Fitting a nanobody to a helical face of a PIN family toxin

A helical surface that mixes greasy and charged side chains poses a chemical problem: a binder must cover the hydrocarbon without leaving polar groups buried and unpartnered. The target here is a putative bacterial PIN family toxin from a toxin-antitoxin system, and the binder is a nanobody. All structures, and all gains and losses reported, are computational estimates rather than measurements.

Target sequence: MIKIILDSNVIISGIVFGGKPRELLSHIVEGRLTLYLSKFIVDEILEILKRKFKYTQPMLFAVETELLSISVIIEPDNEINYIADDEDDNKILECAVSGGCDYIISGDHHLLSIAKYESIEIKSVSDFLDTI

Starting nanobody: QVQLVEYGGGSVQAGGYLRLSCVASGSTSSIGVMGWYRQAPGKERELVASIGRNGATLYADSVKGRFTISRDNAKNTVYLQMNSLKPEDTAVYYCAAPLLLSGNWDYWGQGTQVTVSS

The two are predicted to dock like this:
């Protein structure tokens, strides 16, 4: 089973806008991919949905509960400071390393420019969907 | 497609109790959260309680301590135990569910009337 991390914006795009990010989420919901998340990533998703997209408490509750039901929640025990001036992207790396993930899926140029971190490949949504 | 059907509505004296149920059918694997809304005459529909597949719950302040939501995942059924009922609980009660990770309450039942007389 392929183990992946999605950055917060990929998940938010799938929830709010649809498109290829929604297609990727459907693979996870159907059990074809294993999604790893940390509390940091979940909290970031909820904060953005509340602040930017004005989600109400009932819908934030639904999103949080559903994310927890379809993912493996891990708490990294080691800090990574690989990406200068981007603590949030380093948190994605920490989660991926701690979970032993195969891929990080992101639209963020900081993460994408790395291309590979240890054995973890970093791909855009489009490039990853072409792989599977 | 998901269908939601409510049961258990009726009339009761203040201080009484009722138990509502909501049975989901169809493609229920796409349902992670189920909830109860109510709408009193002349008022907006409001959330009463909701429950996730993992058993996490959310209640409106007006019903905390009096209402209990629960679910039986094997039967695709959600229950609302309504204790210490008050006339202001009089409303049509709707079962609702969002499609998994959809960001909207996509599915609604037809509603069941609850009437609490003083």
């Amino acid at each position: 089973m392929i183990k992946i991390i999605l950055d917060s914006n990929v998940i938010i795009s799938g929830i709010v806008f649809g498109g290829k990010p929604r297609e990727l989420l459907s693979h996870i919901v159907e059990g074809r991919l294993t999604l790893y998340l940390s509390k940091f990533i979940v909290d970031e998703i909820l904060e953005i949905l509340k602040r930017k997209f004005k989600y109400t408490q009932p819908m934030l509750f639904a999103v949080e509960t559903e994310l927890l039901s379809i993912s493996v929640i891990i708490e990294p025990d080691n800090e990574i400071n690989y990406i200068a001036d981007d603590e949030d992207d380093n948190k994605i790396l920490e989660c991926a390393v701690s979970g032993g993930c195969d891929y990080i899926i992101s639209g963020d140029h900081h993460l994408l420019s790395i291309a590979k971190y240890e054995s973890i490949e970093i791909k855009s949504v489009s490039d990853f969907l072409d792989t599977i | 497609q998901v269908q939601l059907v409510e049961y258990g509505g009726g009339s009761v004296q203040a201080g009484g109790y009722l138990r509502l149920s909501c049975v989901a059918s169809g493609s229920t694997s796409s349902i992670g959260v189920m909830g109860w809304y109510r709408q009193a005459p002349g008022k907006e529909r409001e959330l009463v309680a909701s429950i996730g597949r993992n058993g996490a719950t959310l209640y409106a302040d007006s019903v905390k301590g009096r209402f209990t939501i629960s679910r039986d995942n094997a039967k695709n059924t959600v229950y609302l135990q309504m204790n210490s009922l008050k006339p202001e609980d009089t409303a049509v009660y709707y079962c609702a569910a969002p499609l998994l990770l959809s960001g909207n309450w996509d599915y609604w039942g037809q509603g069941t009337q609850v009437t609490v007389s003083s």

Numbering runs sequentially along each chain, not by an antibody scheme. Initially, the nanobody's CDR1 and CDR2 meet target Phe61, its framework meets target Pro58, and CDR3 reaches across to target Val29 and Glu66. Mutations are always in the binder, and each variant is built on and compared with the running best.

1. The first variant is p.Gly52Tyr/p.Leu100Arg/p.Gly103Phe. Gly52 in CDR2 grazes target Phe61 and Thr65; in CDR3, Leu100 rests on target Val29 and Glu66, and Gly103 skims Ile15, Tyr55 and Met59. The probable effect on binding is severe impairment. No reliable pose emerges, perhaps because aromatic rings need room that the glycines do not have.

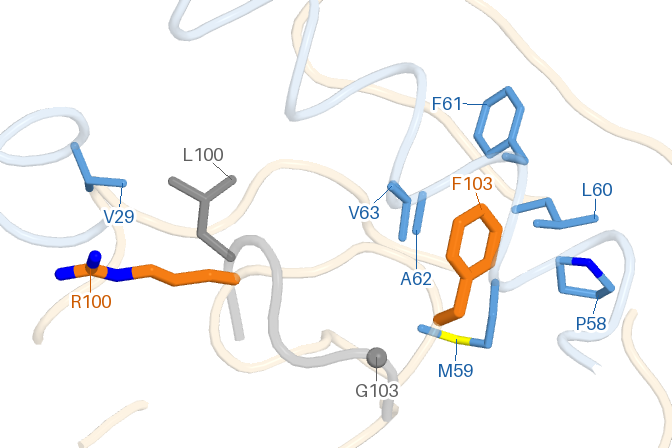
p.Gly103Phe and p.Leu100Arg, overlaid on the earlier pose near target Val29 and Pro58 to Val63, with old side chains gray, new ones orange and target residues blue. Throughout, dashed lines are the polar contacts of just the one model drawn; some don't hold up in repeat predictions, and the text doesn't count them.

2. The binder is changed by p.Leu100Arg/p.Trp105Val in CDR3, where Leu100 meets target Val29 and Glu66 and Trp105 covers target Pro58. What follows is a large predicted loss of binding. The model cannot place this variant with confidence. Removing a broad ring from proline may be costly, though Arg100 is common to both losses so far.

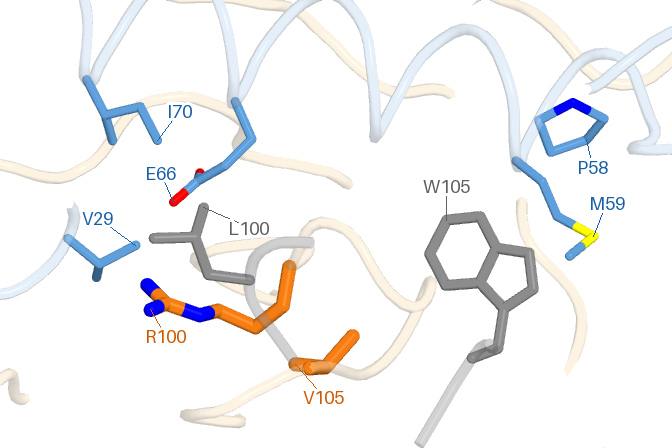
p.Leu100Arg and p.Trp105Val, with target Val29, Pro58, Met59, Glu66 and Ile70.

3. In p.Ser50His/p.Leu100Lys/p.Asn104Gln, CDR2 Ser50 starts against target Phe61, Leu100 against Val29 and Glu66, and CDR3 Asn104 at the fringe of Met59. Predicted affinity increases, making this the running best. His50 reaches target Pro58 as well as Phe61, while Lys100 keeps leucine's contacts and adds a backbone hydrogen bond to target Arg22. Gln104 stays peripheral. Wider coverage may explain the gain, but no single mutation can claim it.

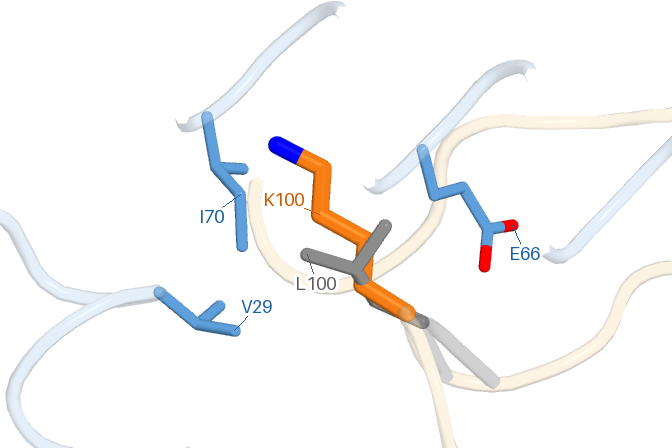
p.Leu100Lys, with target Val29, Glu66 and Ile70.

4. Next, p.Lys100Leu/p.Leu101Phe alters neighboring CDR3 residues. Lys100 bonds to target Arg22, and Leu101 nestles among target Ile15, Val63, Glu66 and Leu67, with backbone hydrogen bonds to Arg22 and Glu66. Following the change, modelled binding is greatly reduced. Phe101 reaches target Leu25, Val29 and Ile70, but those backbone bonds disappear, and binder Val33 and Ala56 leave target Phe61. The ring may fit only by displacing the rest of the interface.

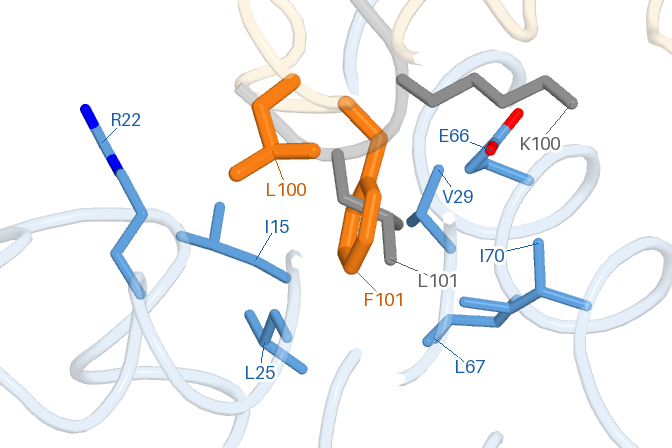
p.Leu101Phe and p.Lys100Leu, with target Ile15, Arg22, Leu25, Val29, Glu66, Leu67 and Ile70.

5. With p.His50Ser/p.Ser102Thr, the residues replaced are His50, on target Pro58 and Phe61, and CDR3 Ser102, in slight contact with target Ile15 and Arg22. The complex is predicted to be more stable, and both mutations are carried forward. Ser50 keeps Phe61, while Thr102 and binder Trp105 form hydrogen bonds involving backbone with target Tyr55 and Pro58, respectively. Threonine's branched side chain may steady the loop.

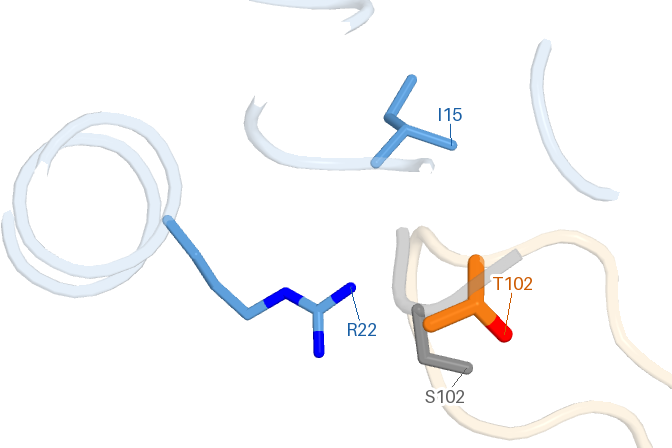
p.Ser102Thr, with target Ile15 and Arg22.

6. The variant p.Gly32Ala/p.Val33Leu/p.Leu58Val spans CDR1 and CDR2. Gly32 brushes target Glu66, Val33 sits on Phe61, Ala62, Thr65 and Glu66, and binder Leu58 meets target Gln57 and Phe61. The model indicates much weaker binding and gives no dependable pose. Even conservative swaps change shape, and enlarging the central Val33 could push the helix away.

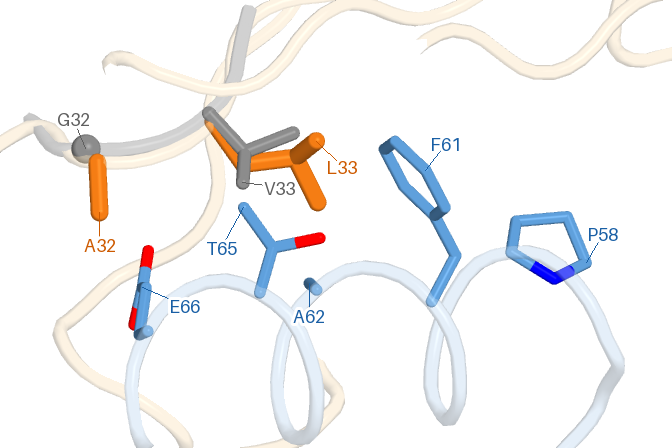
p.Val33Leu and p.Gly32Ala, overlaid on the earlier pose beside target Pro58, Phe61, Ala62, Thr65 and Glu66.

7. In p.Ser50Thr/p.Ile51Val/p.Leu101Asp, Ser50 contacts target Phe61, which Ile51 only grazes. Leu101 lies against target Val29, Glu66 and Ile70. The probable result is major impairment, with the binding geometry left uncertain. Aspartate is the natural suspect, since it would put negative charge between hydrocarbon and a glutamate.

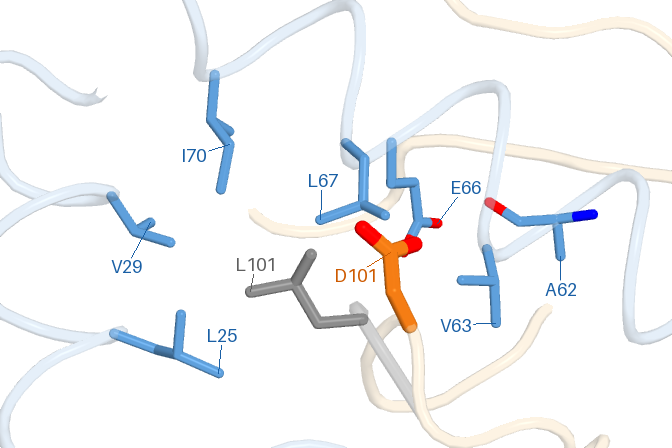
p.Leu101Asp, overlaid on the earlier pose among target Leu25, Val29, Glu66, Leu67 and Ile70.

8. The binder is changed by p.Ser50Asp/p.Leu58Ala. Both original residues touch target Phe61, and Leu58 also meets Gln57. A steep drop in computed binding follows. The nanobody shifts: both new residues meet target Thr56, with Asp50 hydrogen bonding to it, and both abandon Phe61. A new polar bond apparently cannot repay uncovering that ring.

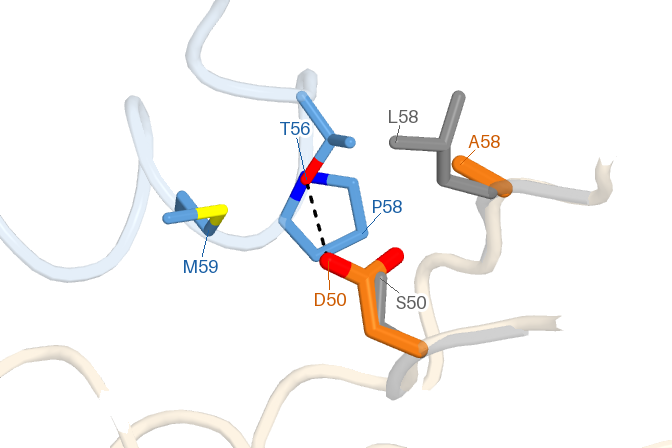
p.Leu58Ala and p.Ser50Asp, with the old binder overlaid on the new pose near target Thr56, Pro58 and Met59.

9. The mutations p.Pro98Val/p.Lys100Leu/p.Gln104Ile all fall in CDR3. Pro98 rests on target Ala62, Lys100 now on Glu66, and Gln104 lightly on Tyr55 and Met59. Predicted affinity rises, and this becomes the running best. Val98 keeps Ala62, while Leu100 and Ile104 make only marginal contact. However, the pose shifts, so that binder Leu47 gains target Phe61 and Ser50 hydrogen bonds to target Thr65. The benefit may be indirect, with a reshaped CDR3 reseating the nanobody.

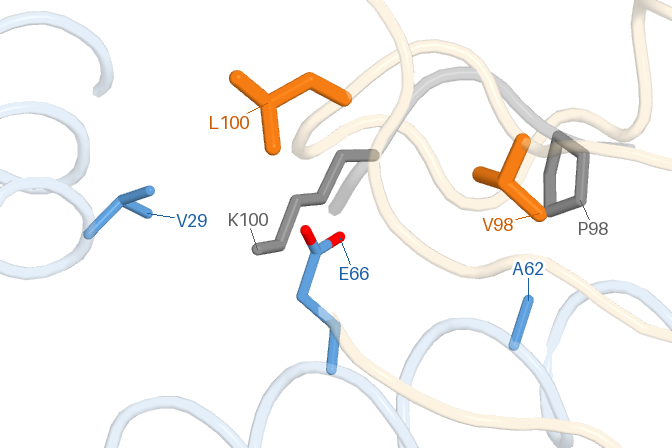
p.Lys100Leu and p.Pro98Val, with target Val29, Ala62 and Glu66.

10. Within CDR2, p.Ser50Glu/p.Gly55Lys/p.Leu58Met replaces the serine bonded to target Thr65, a glycine near target Ser69, and a leucine now spanning target Phe61, Glu64, Thr65 and Leu68. Expected binding is sharply reduced. The pose moves, Glu50 loses the Thr65 bond, Lys55 finds no lasting partner, and Met58 meets target Gln57 and Phe61. Binder Arg53 and Asn54 lose their backbone bonds to Ser69, suggesting that CDR2 has slipped along the helix.

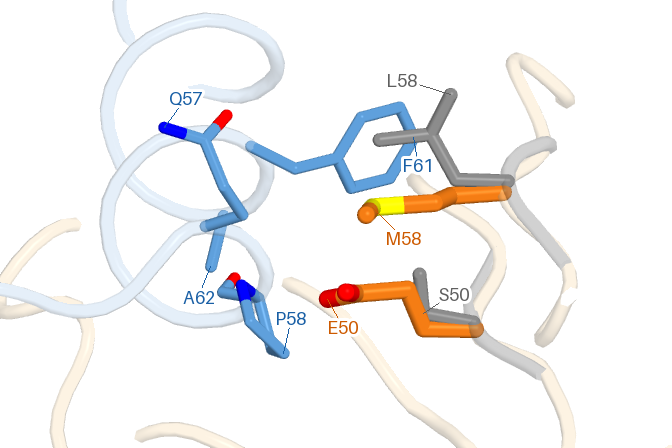
p.Leu58Met and p.Ser50Glu, with the old binder overlaid on the new pose near target Gln57, Pro58, Phe61 and Ala62.

11. The variant p.Ser50Asp/p.Gly52Leu/p.Asn54Ser also alters CDR2. Ser50 bonds to target Thr65, Gly52 skims Thr65 and Ser69, and Asn54 hydrogen bonds with Ser69. The modelled complex is far less stable and has no trustworthy pose. Charge beside target Phe61, crowding at binder position 52 and a shorter polar side chain at 54 could each contribute.

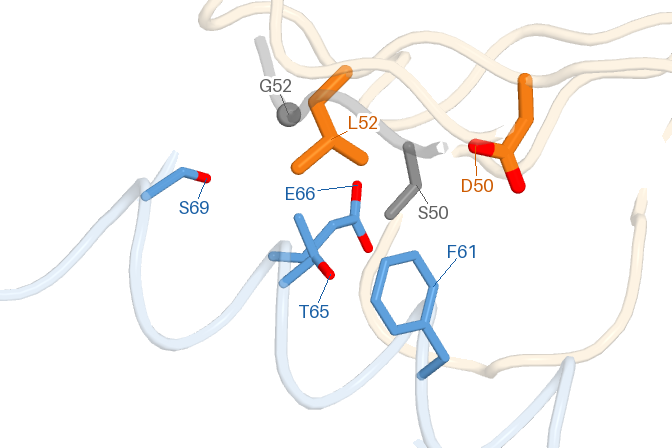
p.Gly52Leu and p.Ser50Asp, with target Phe61, Thr65, Glu66 and Ser69.

12. In p.Gly52Thr/p.Gly103Phe, Gly52 is close to target Thr65 and Ser69, and Gly103 to target Tyr55, Met59, Ala62 and Val63. The model predicts heavily impaired binding and settles on no clear pose. Light contact need not mean spare room: glycine may be what lets one or both loops approach so closely.

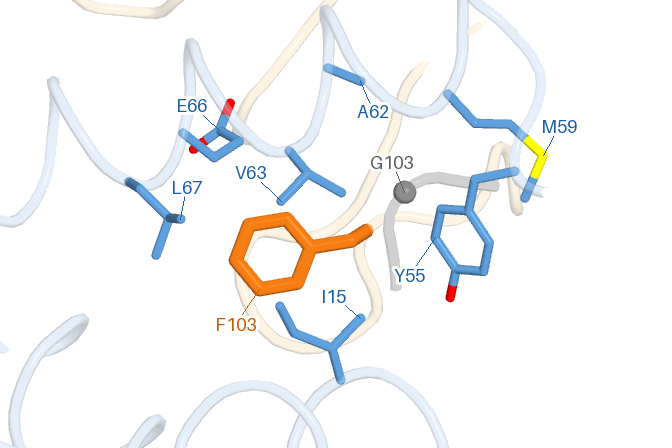
p.Gly103Phe, with target Ile15, Tyr55, Met59, Ala62, Val63, Glu66 and Leu67.

13. For p.Asn54Ile/p.Tyr59Val/p.Val98Ile, the starting contacts are Asn54 bonded to target Ser69, CDR2 Tyr59 grazing target Phe61, and Val98 on target Ala62. Substantial impairment is probable, and the placement is unresolved. Isoleucine cannot reproduce asparagine's side-chain hydrogen bond, although the other mutations may share responsibility.

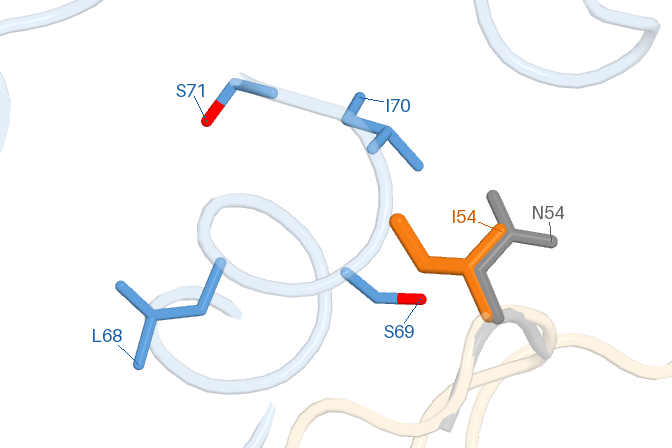
p.Asn54Ile, overlaid on the earlier pose beside target Leu68, Ser69, Ile70 and Ser71.

14. The binder is changed by p.Ala56Ser/p.Leu101Phe/p.Thr102Ser. CDR2 Ala56 lies on target Leu68 and Ser69, Leu101 on Leu25 and Val29, and Thr102 bonds through its backbone to target Tyr55. Predicted binding declines. Ser56 bonds to the Leu68 backbone and Phe101 spreads to target Arg22 and Ile70, but Ser102 loses Tyr55, and binder Arg53 and Asn54 lose their backbone bonds to Ser69. Local gains again seem to disturb distant contacts.

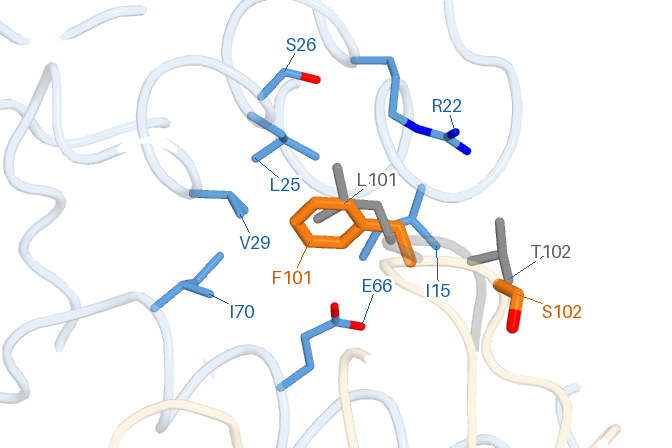
p.Leu101Phe and p.Thr102Ser, with target Ile15, Arg22, Leu25, Ser26, Val29, Glu66 and Ile70.

15. With p.Gly52Leu/p.Asn54Thr/p.Leu101Pro, the residues at stake are Gly52 and Asn54, both beside target Ser69, and Leu101, whose backbone bonds to target Glu66. Computed affinity decreases greatly, and no credible pose is found. Proline lacks a backbone NH to donate, and the CDR2 mutations may compound the damage.

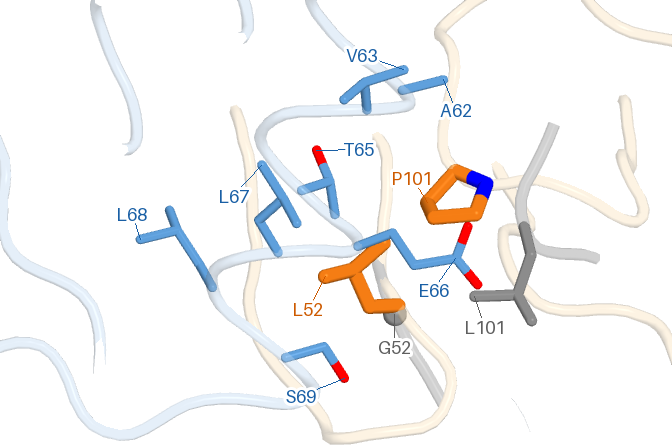
p.Leu101Pro and p.Gly52Leu, overlaid on the earlier pose along target Ala62, Val63 and Thr65 to Ser69.

16. In p.Ser50Thr/p.Leu58Phe/p.Thr102Asp, Ser50 and Leu58 both start against target Phe61 and Thr65, and Thr102 bonds to target Tyr55. Following these mutations, predicted binding is much reduced. Thr50 retains the hydrogen bond to Thr65, but neither it nor Phe58 holds Phe61, and Asp102 loses the Tyr55 bond. Giving up both anchors plausibly explains the result.

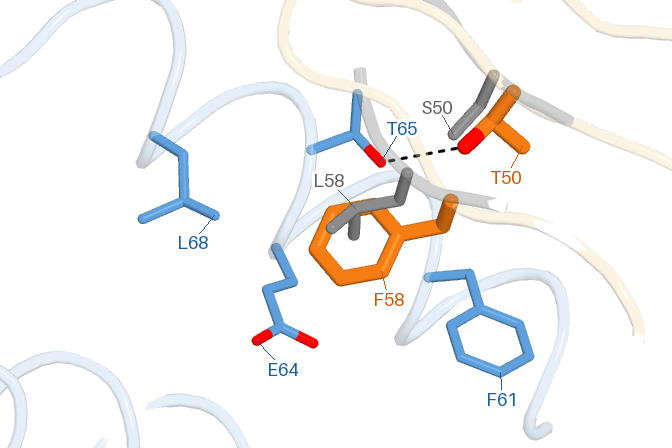
p.Leu58Phe and p.Ser50Thr, with target Phe61, Glu64, Thr65 and Leu68.

The best design overall is variant 9, which differs from the start by p.Pro98Val/p.Ser102Thr/p.Asn104Ile. It is predicted to bind far better than the starting nanobody, with a confidently modelled interface.

Final nanobody: QVQLVEYGGGSVQAGGYLRLSCVASGSTSSIGVMGWYRQAPGKERELVASIGRNGATLYADSVKGRFTISRDNAKNTVYLQMNSLKPEDTAVYYCAAVLLLTGIWDYWGQGTQVTVSS

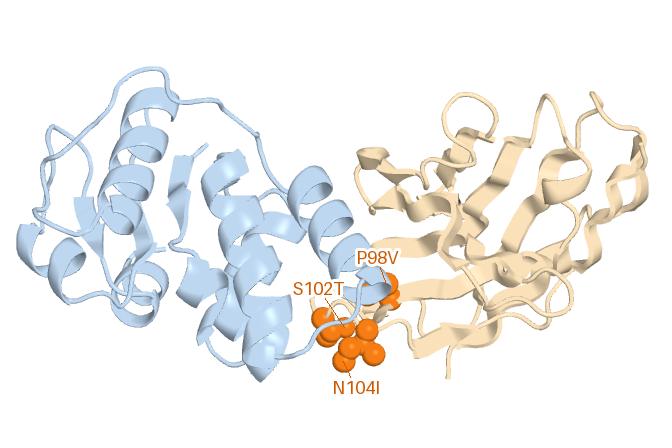
The whole final complex, with the target pale blue, the binder pale orange and side chains that differ from the start as orange spheres.

The predictions favor a binder that follows the target helix from Pro58 to Ser69. Binder Tyr37, Leu47 and Trp105 cover target Pro58, Leu47 and Leu58 cover Phe61, and compact Val33, Ala56 and Val98 fit against the helix. Small, neutral polar residues supply hydrogen bonds: binder Ser50 to target Thr65, and Asn54, along with the Arg53 backbone, to Ser69. In CDR3, the favored arrangement has Leu101 against target Leu25 and Val29, with backbone bonds from positions 101 and 102 to target Glu66 and Tyr55.

The predictions disfavor replacing binder Gly52, Gly103, Asn54 or Leu58, placing acids at 50, 101 or 102, and putting phenylalanine or proline at 101. Because these mutations always came in combination, each warning is an inference. Overall, the models favor close fit and preserved hydrogen bonds over added bulk.